# Side-chain replacements in a minibinder against a MarR family regulator

The site on this MarR family DNA-binding transcriptional regulator from Pseudovibrio posed a mixed chemical problem: aromatic, proline and leucine side chains lay among lysines, arginines and a glutamate, so a partner had to accommodate both nonpolar surface and charge. The binder was a helical protein of 69 residues. All structures and effects on binding were computed, and none was tested experimentally.

Target sequence: MSVSKESVSLWIALNRVQKTIYTEIESTFKAERFPPLSWYDILWELENAPDGLRQFELEDRVLFQQANLSRVIQSLAKAALVESKPAPKDKRGKTLYITEKGKDLRAQMWQTYERMLIEKLDTKVSADNATQLAEALKTLL

Starting binder sequence: SEELDAFMARMEARFEALMAKHQPSEEKAADVEALFYYNLAYILELGDLDEMEALGDDLIAMLNEILAQ

The two are predicted to dock like this:
Amino acid sequence: MSVSKESVSLWIALNRVQKTIYTEIESTFKAERFPPLSWYDILWELENAPDGLRQFELEDRVLFQQANLSRVIQSLAKAALVESKPAPKDKRGKTLYITEKGKDLRAQMWQTYERMLIEKLDTKVSADNATQLAEALKTLL
Amino acid sequence: SEELDAFMARMEARFEALMAKHQPSEEKAADVEALFYYNLAYILELGDLDEMEALGDDLIAMLNEILAQ
């Protein structure tokens, strides 16, 4: 039994769409002197967890997995976008929080990110079709 | 990632030397530091050390020009 041509076509389309949209957002962020999209991802997750996240919890939440999340977190801290504090229940662990500077940056990045999602998705796919497509893709996970 | 850690450490040392050379105001220093780490993040996503070194050199040159203004 060989793989169907339809499944191969779907695989190619998925990869080309994700790569194209991701690359265009990254390029636009860089041109506007923003950090990478992966930093946006992390900042958004921390903003939506006001009680903080342990690194392993953050890793489970992010949309874009990082090869060395610990290194990325160090860079975010050095840029004053994230801070860490000793975990309340586990003195060996650290809990990560977004700073006010991080919230401000995430909000500025969202303006560009949202505009690009509108250009790439909202103008080309109806809300109903986007919902159906997202549900169909979820069955593959 | 040992290679990436070493590259990052070298870039940070070069950046600190640049800041010591120009001694910018606190506000300008913070802006340039953010720009350094934002651009370094893009460079660290590359897989080719020679390309990373070349872009790292460009980054330091760019920051030196900004700091000299």
């Amino acid at each position: 039994m060989s793989v169907s041509k339809e499944s191969v076509s779907l695989w190619i389309a998925l990869n080309r769409v994700q790569k194209t949209i991701y690359t265009e957002i990254e390029s636009t962020f860089k041109a506007e002197r923003f950090p990478p999209l992966s930093w946006y991802d992390i900042l958004w997750e921390l903003e939506n967890a006001p009680d903080g996240l342990r690194q392993f919890e953050l890793e489970d939440r992010v949309l874009f997995q990082q090869a060395n999340l610990s290194r990325v977190i160090q860079s975010l801290a050095k840029a004053a976008l994230v801070e860490s504090k000793p975990a309340p229940k586990d003195k060996r662990g650290k809990t990560l929080y977004i700073t006010e500077k991080g919230k401000d940056l995430r909000a500025q990045m969202w303006q560009t990110y949202e505009r690009m999602l509108i250009e790439k998705l909202d103008t080309k796919v109806s809300a109903d079709n986007a919902t159906q497509l997202a549900e169909a893709l979820k069955t593959l996970l | 990632s040992e290679e990436l850690d070493a590259f990052m450490a070298r870039m940070e040392a070069r950046f600190e030397a640049l800041m010591a050379k120009h001694q910018p105001s606190e506000e300008k220093a913070a802006d340039v530091e953010a720009l350094f780490y934002y651009n370094l993040a893009y460079i660290l996503e590359l897989g080719d050390l020679d390309e990373m070194e070349a872009l790292g050199d460009d980054l330091i040159a760019m920051l030196n020009e900004i700091l000299a203004q």

Each design was made from the best one so far, termed the reference, and compared with it. The starting binder was the first reference, and all replacements were in the binder.

## p.Tyr37Asp and p.Tyr42Gln

In binder helix 2, Tyr37 rested against target Lys78, while Tyr42 lay on target Lys30, Pro35 and Pro36 and hydrogen-bonded to the backbone of Lys30, Phe34 and Pro35. The variant with p.Tyr37Asp and p.Tyr42Gln was predicted to bind worse. The binder sat differently, with Asp37 only grazing target Lys30 and Gln42 grazing target Lys101. One or both rings probably helped set its orientation.

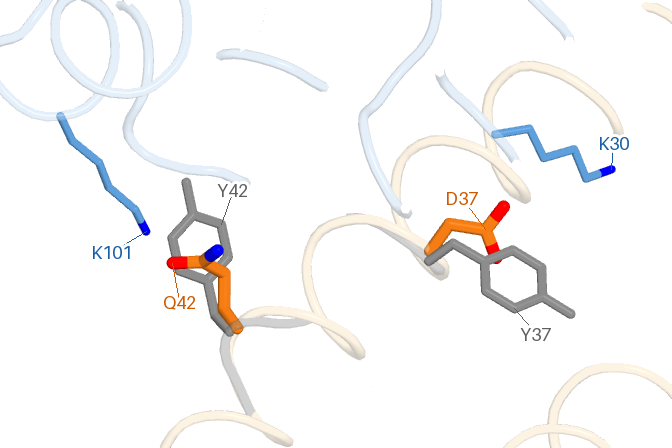
p.Tyr37Asp and p.Tyr42Gln, with the old binder laid onto the new placement, old side chains in gray, new ones in orange, and target Lys30 and Lys101 in blue. These views use one predicted model apiece and draw its polar contacts as dashes; a bond that most other predictions lack is treated as absent in the text.

## p.Ala41Ile

Binder Ala41, in helix 2, sat against target Pro36 and Trp39. Relative to the reference, p.Ala41Ile made a far poorer predicted binder. No reliable arrangement of the complex emerged, suggesting that a space suited to a methyl group could not admit a branched side chain.

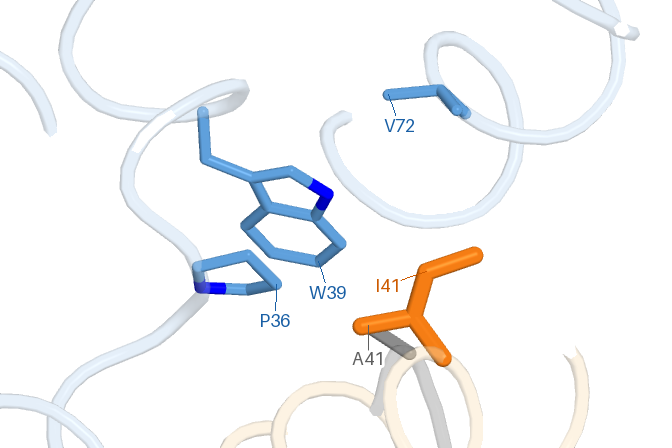
p.Ala41Ile with target Pro36, Trp39 and Val72.

## p.Asp5Tyr and p.Tyr38Arg

Binder Asp5, in helix 1, formed a salt bridge with target Arg71, and Tyr38, in helix 2, nestled against target Phe34, Pro35, Trp39 and Leu105. With p.Asp5Tyr and p.Tyr38Arg, the complex was expected to form far less readily. The binder could not be placed with confidence. The lost ion pair, the charge introduced at a nonpolar patch, or both could have been responsible.

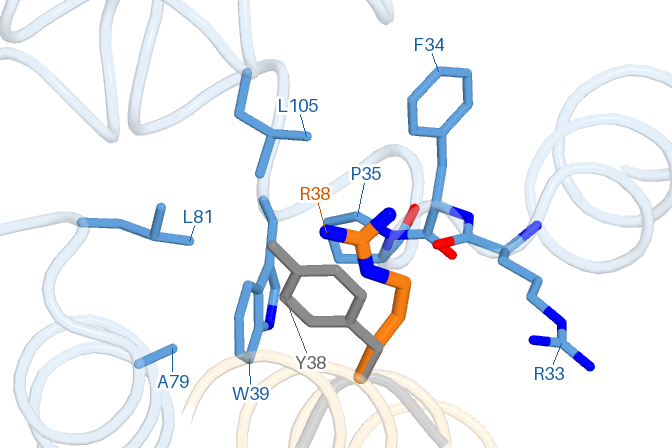
p.Tyr38Arg, laid onto the reference placement, with target residues including Phe34, Pro35, Trp39 and Leu105.

## p.Tyr38Trp

The replacement p.Tyr38Trp enlarged the binder ring facing that nonpolar patch. The modelled interaction lost much of its strength against the reference. Its geometry was uncertain, but aromatic character alone seemed insufficient, perhaps because the indole was too bulky.

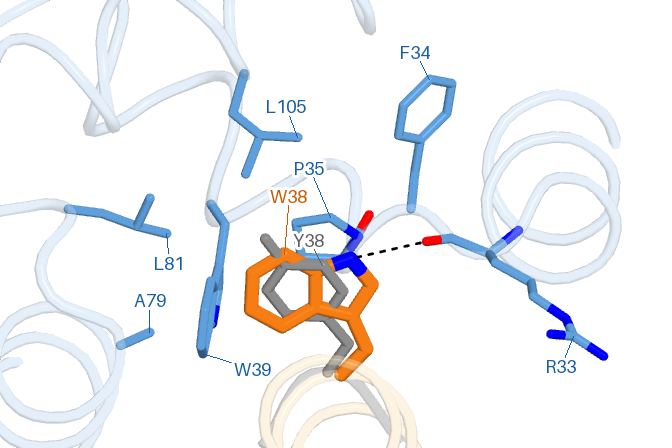
p.Tyr38Trp with target residues including Phe34, Trp39 and Leu105.

## p.Leu55Ser

Binder Leu55, in helix 3, made no persistent contact with the target. Given p.Leu55Ser, the binder was predicted to bind far better, and this design became the reference. Ser55 likewise had no lasting target partner, although binder Tyr37 gained contact with target Ser75. The contacts did not explain so large a gain; an indirect effect on helix packing was one possibility.

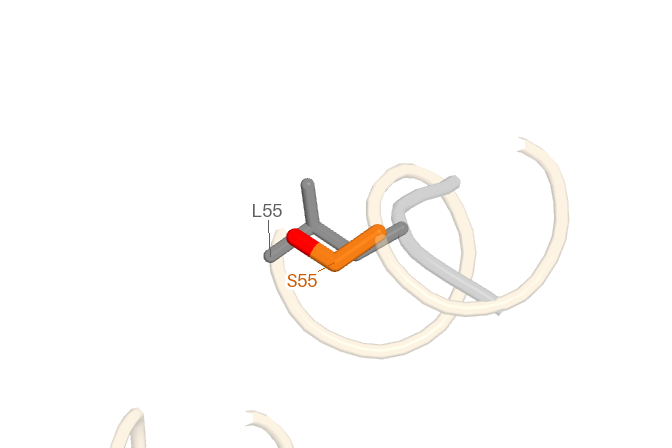
p.Leu55Ser, with no target residue near enough to be drawn.

## p.Tyr37Glu and p.Tyr42Asp

Binder Tyr37 now touched target Ser75 and Lys78, and Tyr42 still held the target backbone around Pro35. Applied together, p.Tyr37Glu and p.Tyr42Asp yielded a far looser predicted binder. No dependable binding mode was found. Carboxylates apparently could not substitute for the two rings, despite the nearby target lysines.

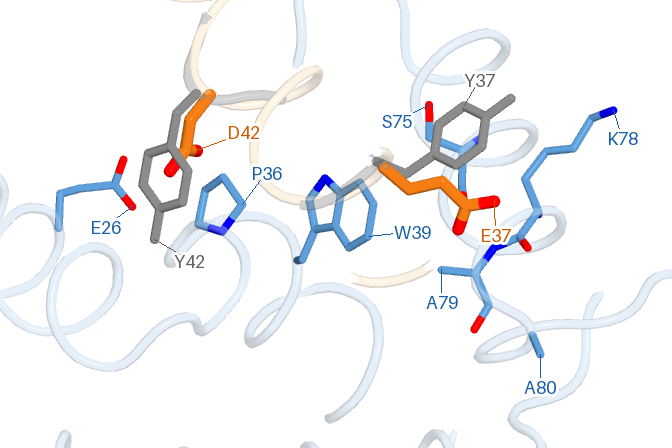
p.Tyr37Glu and p.Tyr42Asp, laid onto the reference placement, with target residues including Glu26, Pro36, Trp39 and Lys78.

## p.Tyr38Arg

Here p.Tyr38Arg alone removed the binder ring lying against target Phe34, Pro35, Trp39 and Leu105. The variant was computed to bind far worse. Its position on the target was unresolved, consistent with the cost of burying a charged guanidinium group among nonpolar residues.

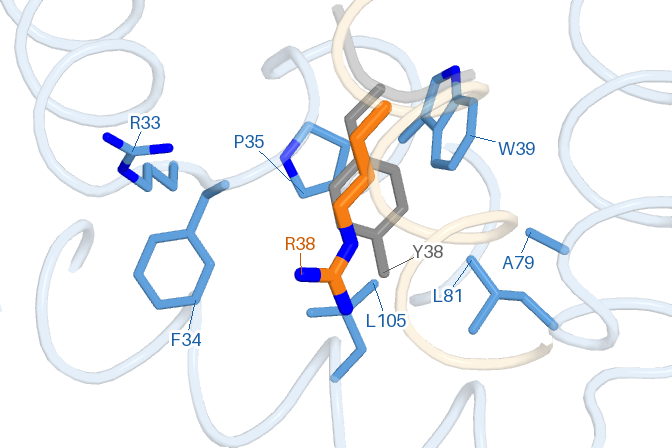
p.Tyr38Arg with target residues including Arg33, Phe34 and Trp39.

## p.Tyr38Met and p.Leu44Trp

In binder helix 2, Tyr38 occupied the nonpolar patch and Leu44 only brushed target Arg71. Relative to the reference, p.Tyr38Met with p.Leu44Trp made a poorer predicted binder. Met38 kept target Phe34, Pro35 and Trp39 but missed Leu105, and Trp44 lay against Arg71. Binder Tyr42 gained target Glu26, while binder Leu35 lost target Arg33. The added packing may have failed to offset a less completely filled patch.

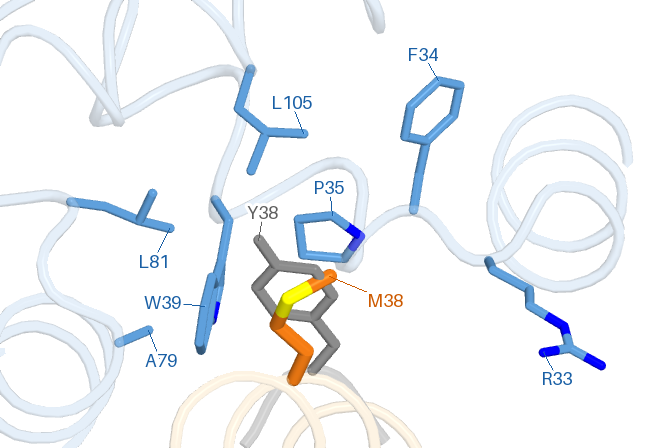
p.Tyr38Met with target residues including Phe34, Pro35, Trp39 and Leu105.

## p.Asp5Glu and p.Tyr38Leu

The replacement p.Asp5Glu lengthened the acid paired with target Arg71, and p.Tyr38Leu exchanged the ring on the nonpolar patch for an aliphatic group. The complex was expected to form far less readily. No trustworthy contacts could be assigned. Hydrophobicity alone may have been inadequate at binder position 38, although the two effects were not separated.

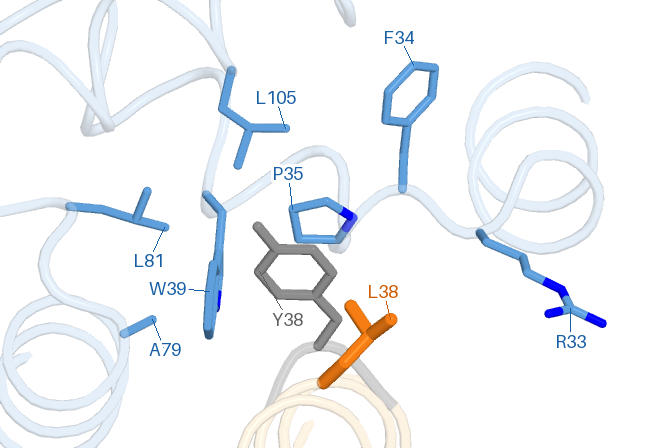
p.Tyr38Leu with target residues including Phe34, Pro35 and Trp39.

## p.Leu4Tyr

Binder Leu4, in helix 1, leaned on target Arg71. With p.Leu4Tyr, the modelled interaction lost strength against the reference. Tyr4 still met Arg71, and binder Glu45 gained contact with target Pro36, so the contacts left the decline unexplained.

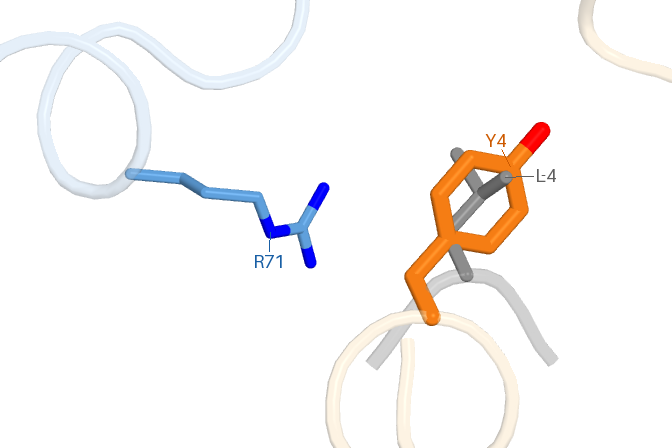
p.Leu4Tyr with target Arg71.

## p.Asp5Tyr

On its own, p.Asp5Tyr removed the binder carboxylate paired with target Arg71. Given this replacement, the binder was predicted to bind far worse. Tyr5 lay along Arg71 and hydrogen-bonded to target Asn68, but these neutral contacts appeared to be a poor exchange for the salt bridge.

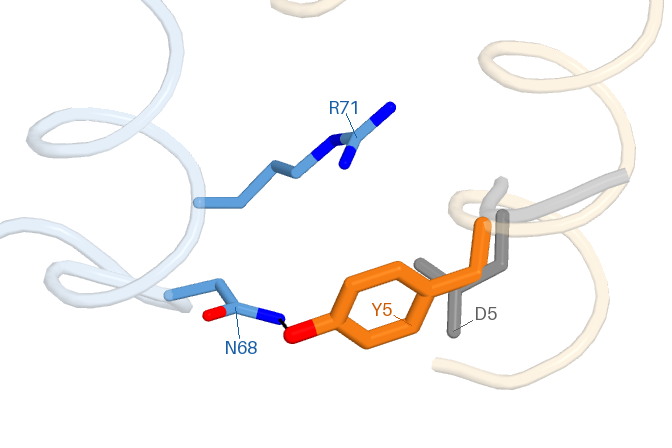
p.Asp5Tyr with target Asn68 and Arg71.

## p.Tyr37Glu

The ring of binder Tyr37 spanned target Ser75 and Lys78. Applied alone, p.Tyr37Glu yielded a looser predicted binder. Glu37 touched Lys78 and formed a salt bridge with it, but left Ser75. Binder Glu45 gained target Pro36 and a hydrogen bond to target Ser38, whereas binder Met8 and Tyr38 lost target Arg71 and Leu105, respectively. The lost packing probably outweighed the new polar contacts.

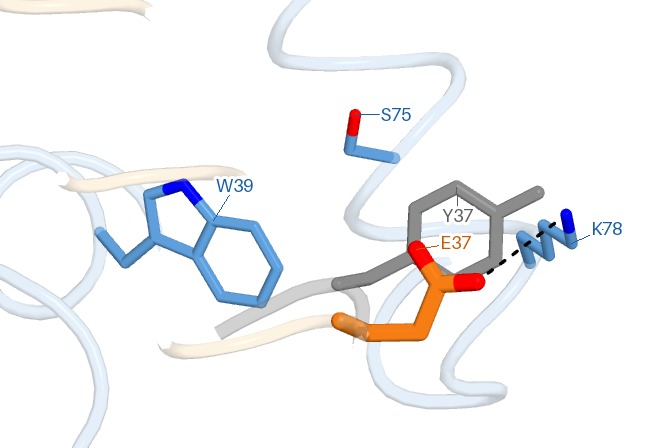
p.Tyr37Glu with target Trp39, Ser75 and Lys78.

## p.Ala34Glu

Binder Ala34, in helix 2, made only glancing contact with target Ala79 and Lys101. The p.Ala34Glu variant was computed to bind worse. Glu34 formed a salt bridge with Lys101, and binder Glu45 again reached target Pro36 and Ser38, but binder Tyr38 lost target Leu105. Accommodating the longer side chain may have shifted helix 2 on the patch.

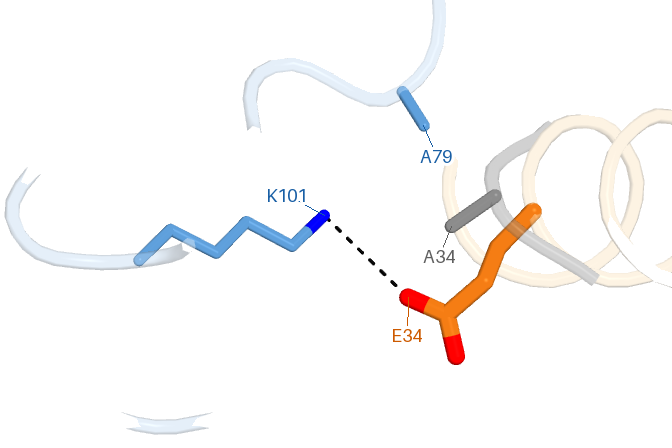
p.Ala34Glu with target Ala79 and Lys101.

## p.Asp5Glu and p.Tyr38Ile

This design altered the acid facing target Arg71 and the ring on the nonpolar patch. Relative to the reference, p.Asp5Glu with p.Tyr38Ile made a poorer predicted binder. Glu5 preserved the salt bridge, while Ile38 retained only target Pro35 and Trp39. Binder Tyr42 gained target Glu26, and binder Leu35 lost target Arg33. Reduced coverage of the patch was a plausible cause, although the contacts did not explain why isoleucine fared better than leucine.

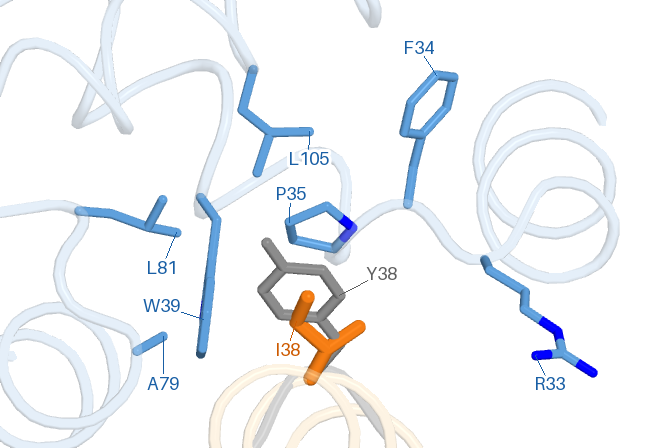
p.Tyr38Ile with target residues including Phe34, Pro35, Trp39 and Leu105.

## p.Tyr37Leu and p.Glu45Lys

In binder helix 2, Tyr37 touched target Ser75 and Lys78, and Glu45 lay near the like charge of target Glu26. With p.Tyr37Leu and p.Glu45Lys, the complex was expected to form less readily. Leu37 met target Lys78 and Ala79, and Lys45 formed a salt bridge with Glu26 and a hydrogen bond to target Tyr22. Binder Tyr38 lost target Leu105, so improved charge pairing may again have been outweighed by poorer packing.

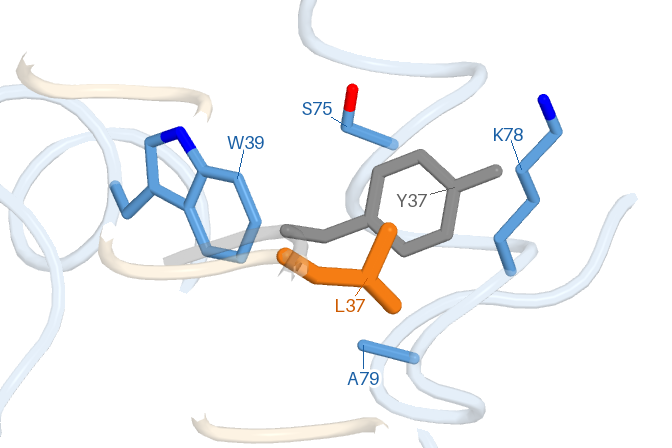
p.Tyr37Leu with target Trp39, Ser75, Lys78 and Ala79.

## p.Glu33Thr and p.Ile66Glu

Binder Glu33, in helix 2, scarcely reached target Lys78, and Ile66, in helix 3, skimmed target Arg33. Applied together, p.Glu33Thr and p.Ile66Glu yielded a tighter predicted binder, which became the reference. Thr33 remained marginal to Lys78, whereas Glu66 formed a salt bridge with target Arg33. This ion pair, added without loss of packing, was a plausible explanation, but neither replacement was examined alone.

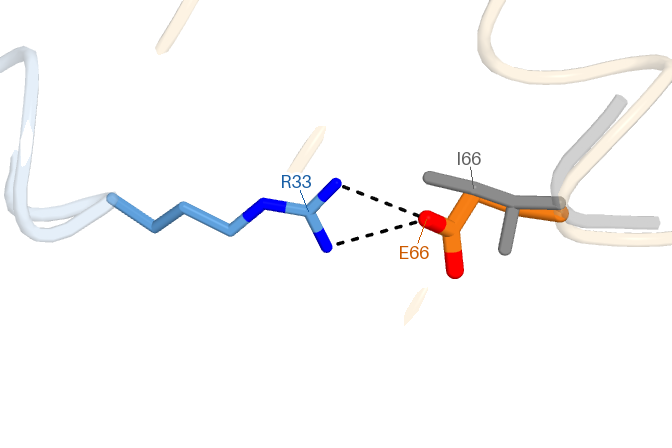
p.Ile66Glu with target Arg33.

## p.Asp5Leu and p.Glu66Asp

Binder Asp5 and Glu66 paired with target Arg71 and Arg33, respectively. Given p.Asp5Leu and p.Glu66Asp, the binder was predicted to bind worse. Leu5 only grazed target Asn68 and Arg71, Asp66 had no stable target contact, and binder Leu4 lost Arg71. Losing either salt bridge could have contributed, with aspartate seemingly too short at position 66.

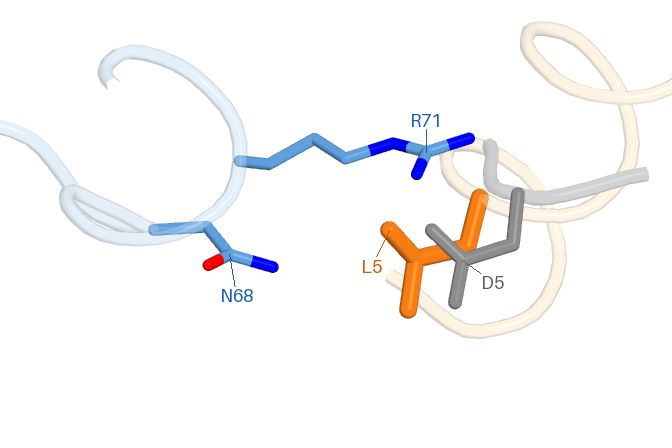
p.Asp5Leu with target Asn68 and Arg71.

## The design with p.Glu33Thr, p.Leu55Ser and p.Ile66Glu

The best design carried these three replacements. It was predicted to bind far better than the starting binder, and its interface was modelled with confidence.

Final binder sequence: SEELDAFMARMEARFEALMAKHQPSEEKAADVTALFYYNLAYILELGDLDEMEASGDDLIAMLNEELAQ

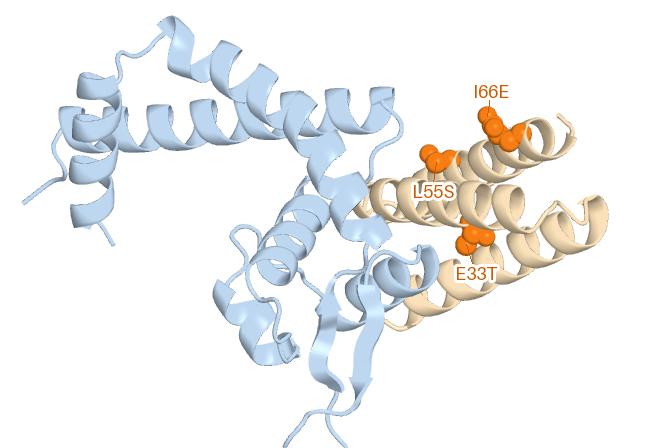
The whole final complex, with the target in pale blue, the binder in pale orange, and side chains that differ from the start as orange spheres.

## What the target wanted from a binder

The predictions favored an interface centered on binder helix 2. Tyrosine at position 38 covered target Phe34, Pro35, Trp39 and Leu105, a small alanine at 41 fitted against target Pro36 and Trp39, and tyrosine at 37 spanned target Ser75 and Lys78. Tyrosine at 42 combined packing with hydrogen bonding to the target backbone, although it was only ever replaced together with Tyr37.

Around this center, the favored design paired acids with basic target residues: Asp5 with target Arg71, Glu66 with target Arg33, and the unvaried Glu12 with target Lys78. Leucine was preferred to tyrosine at binder position 4, and serine was strongly preferred to leucine at 55, for reasons the contacts did not reveal.

The predictions argued against bulk at binder position 41, a larger, charged or aliphatic residue at 38, and removal of the acid at 5. They also disfavored designs that gained a salt bridge while binder Tyr38 lost its contact with target Leu105.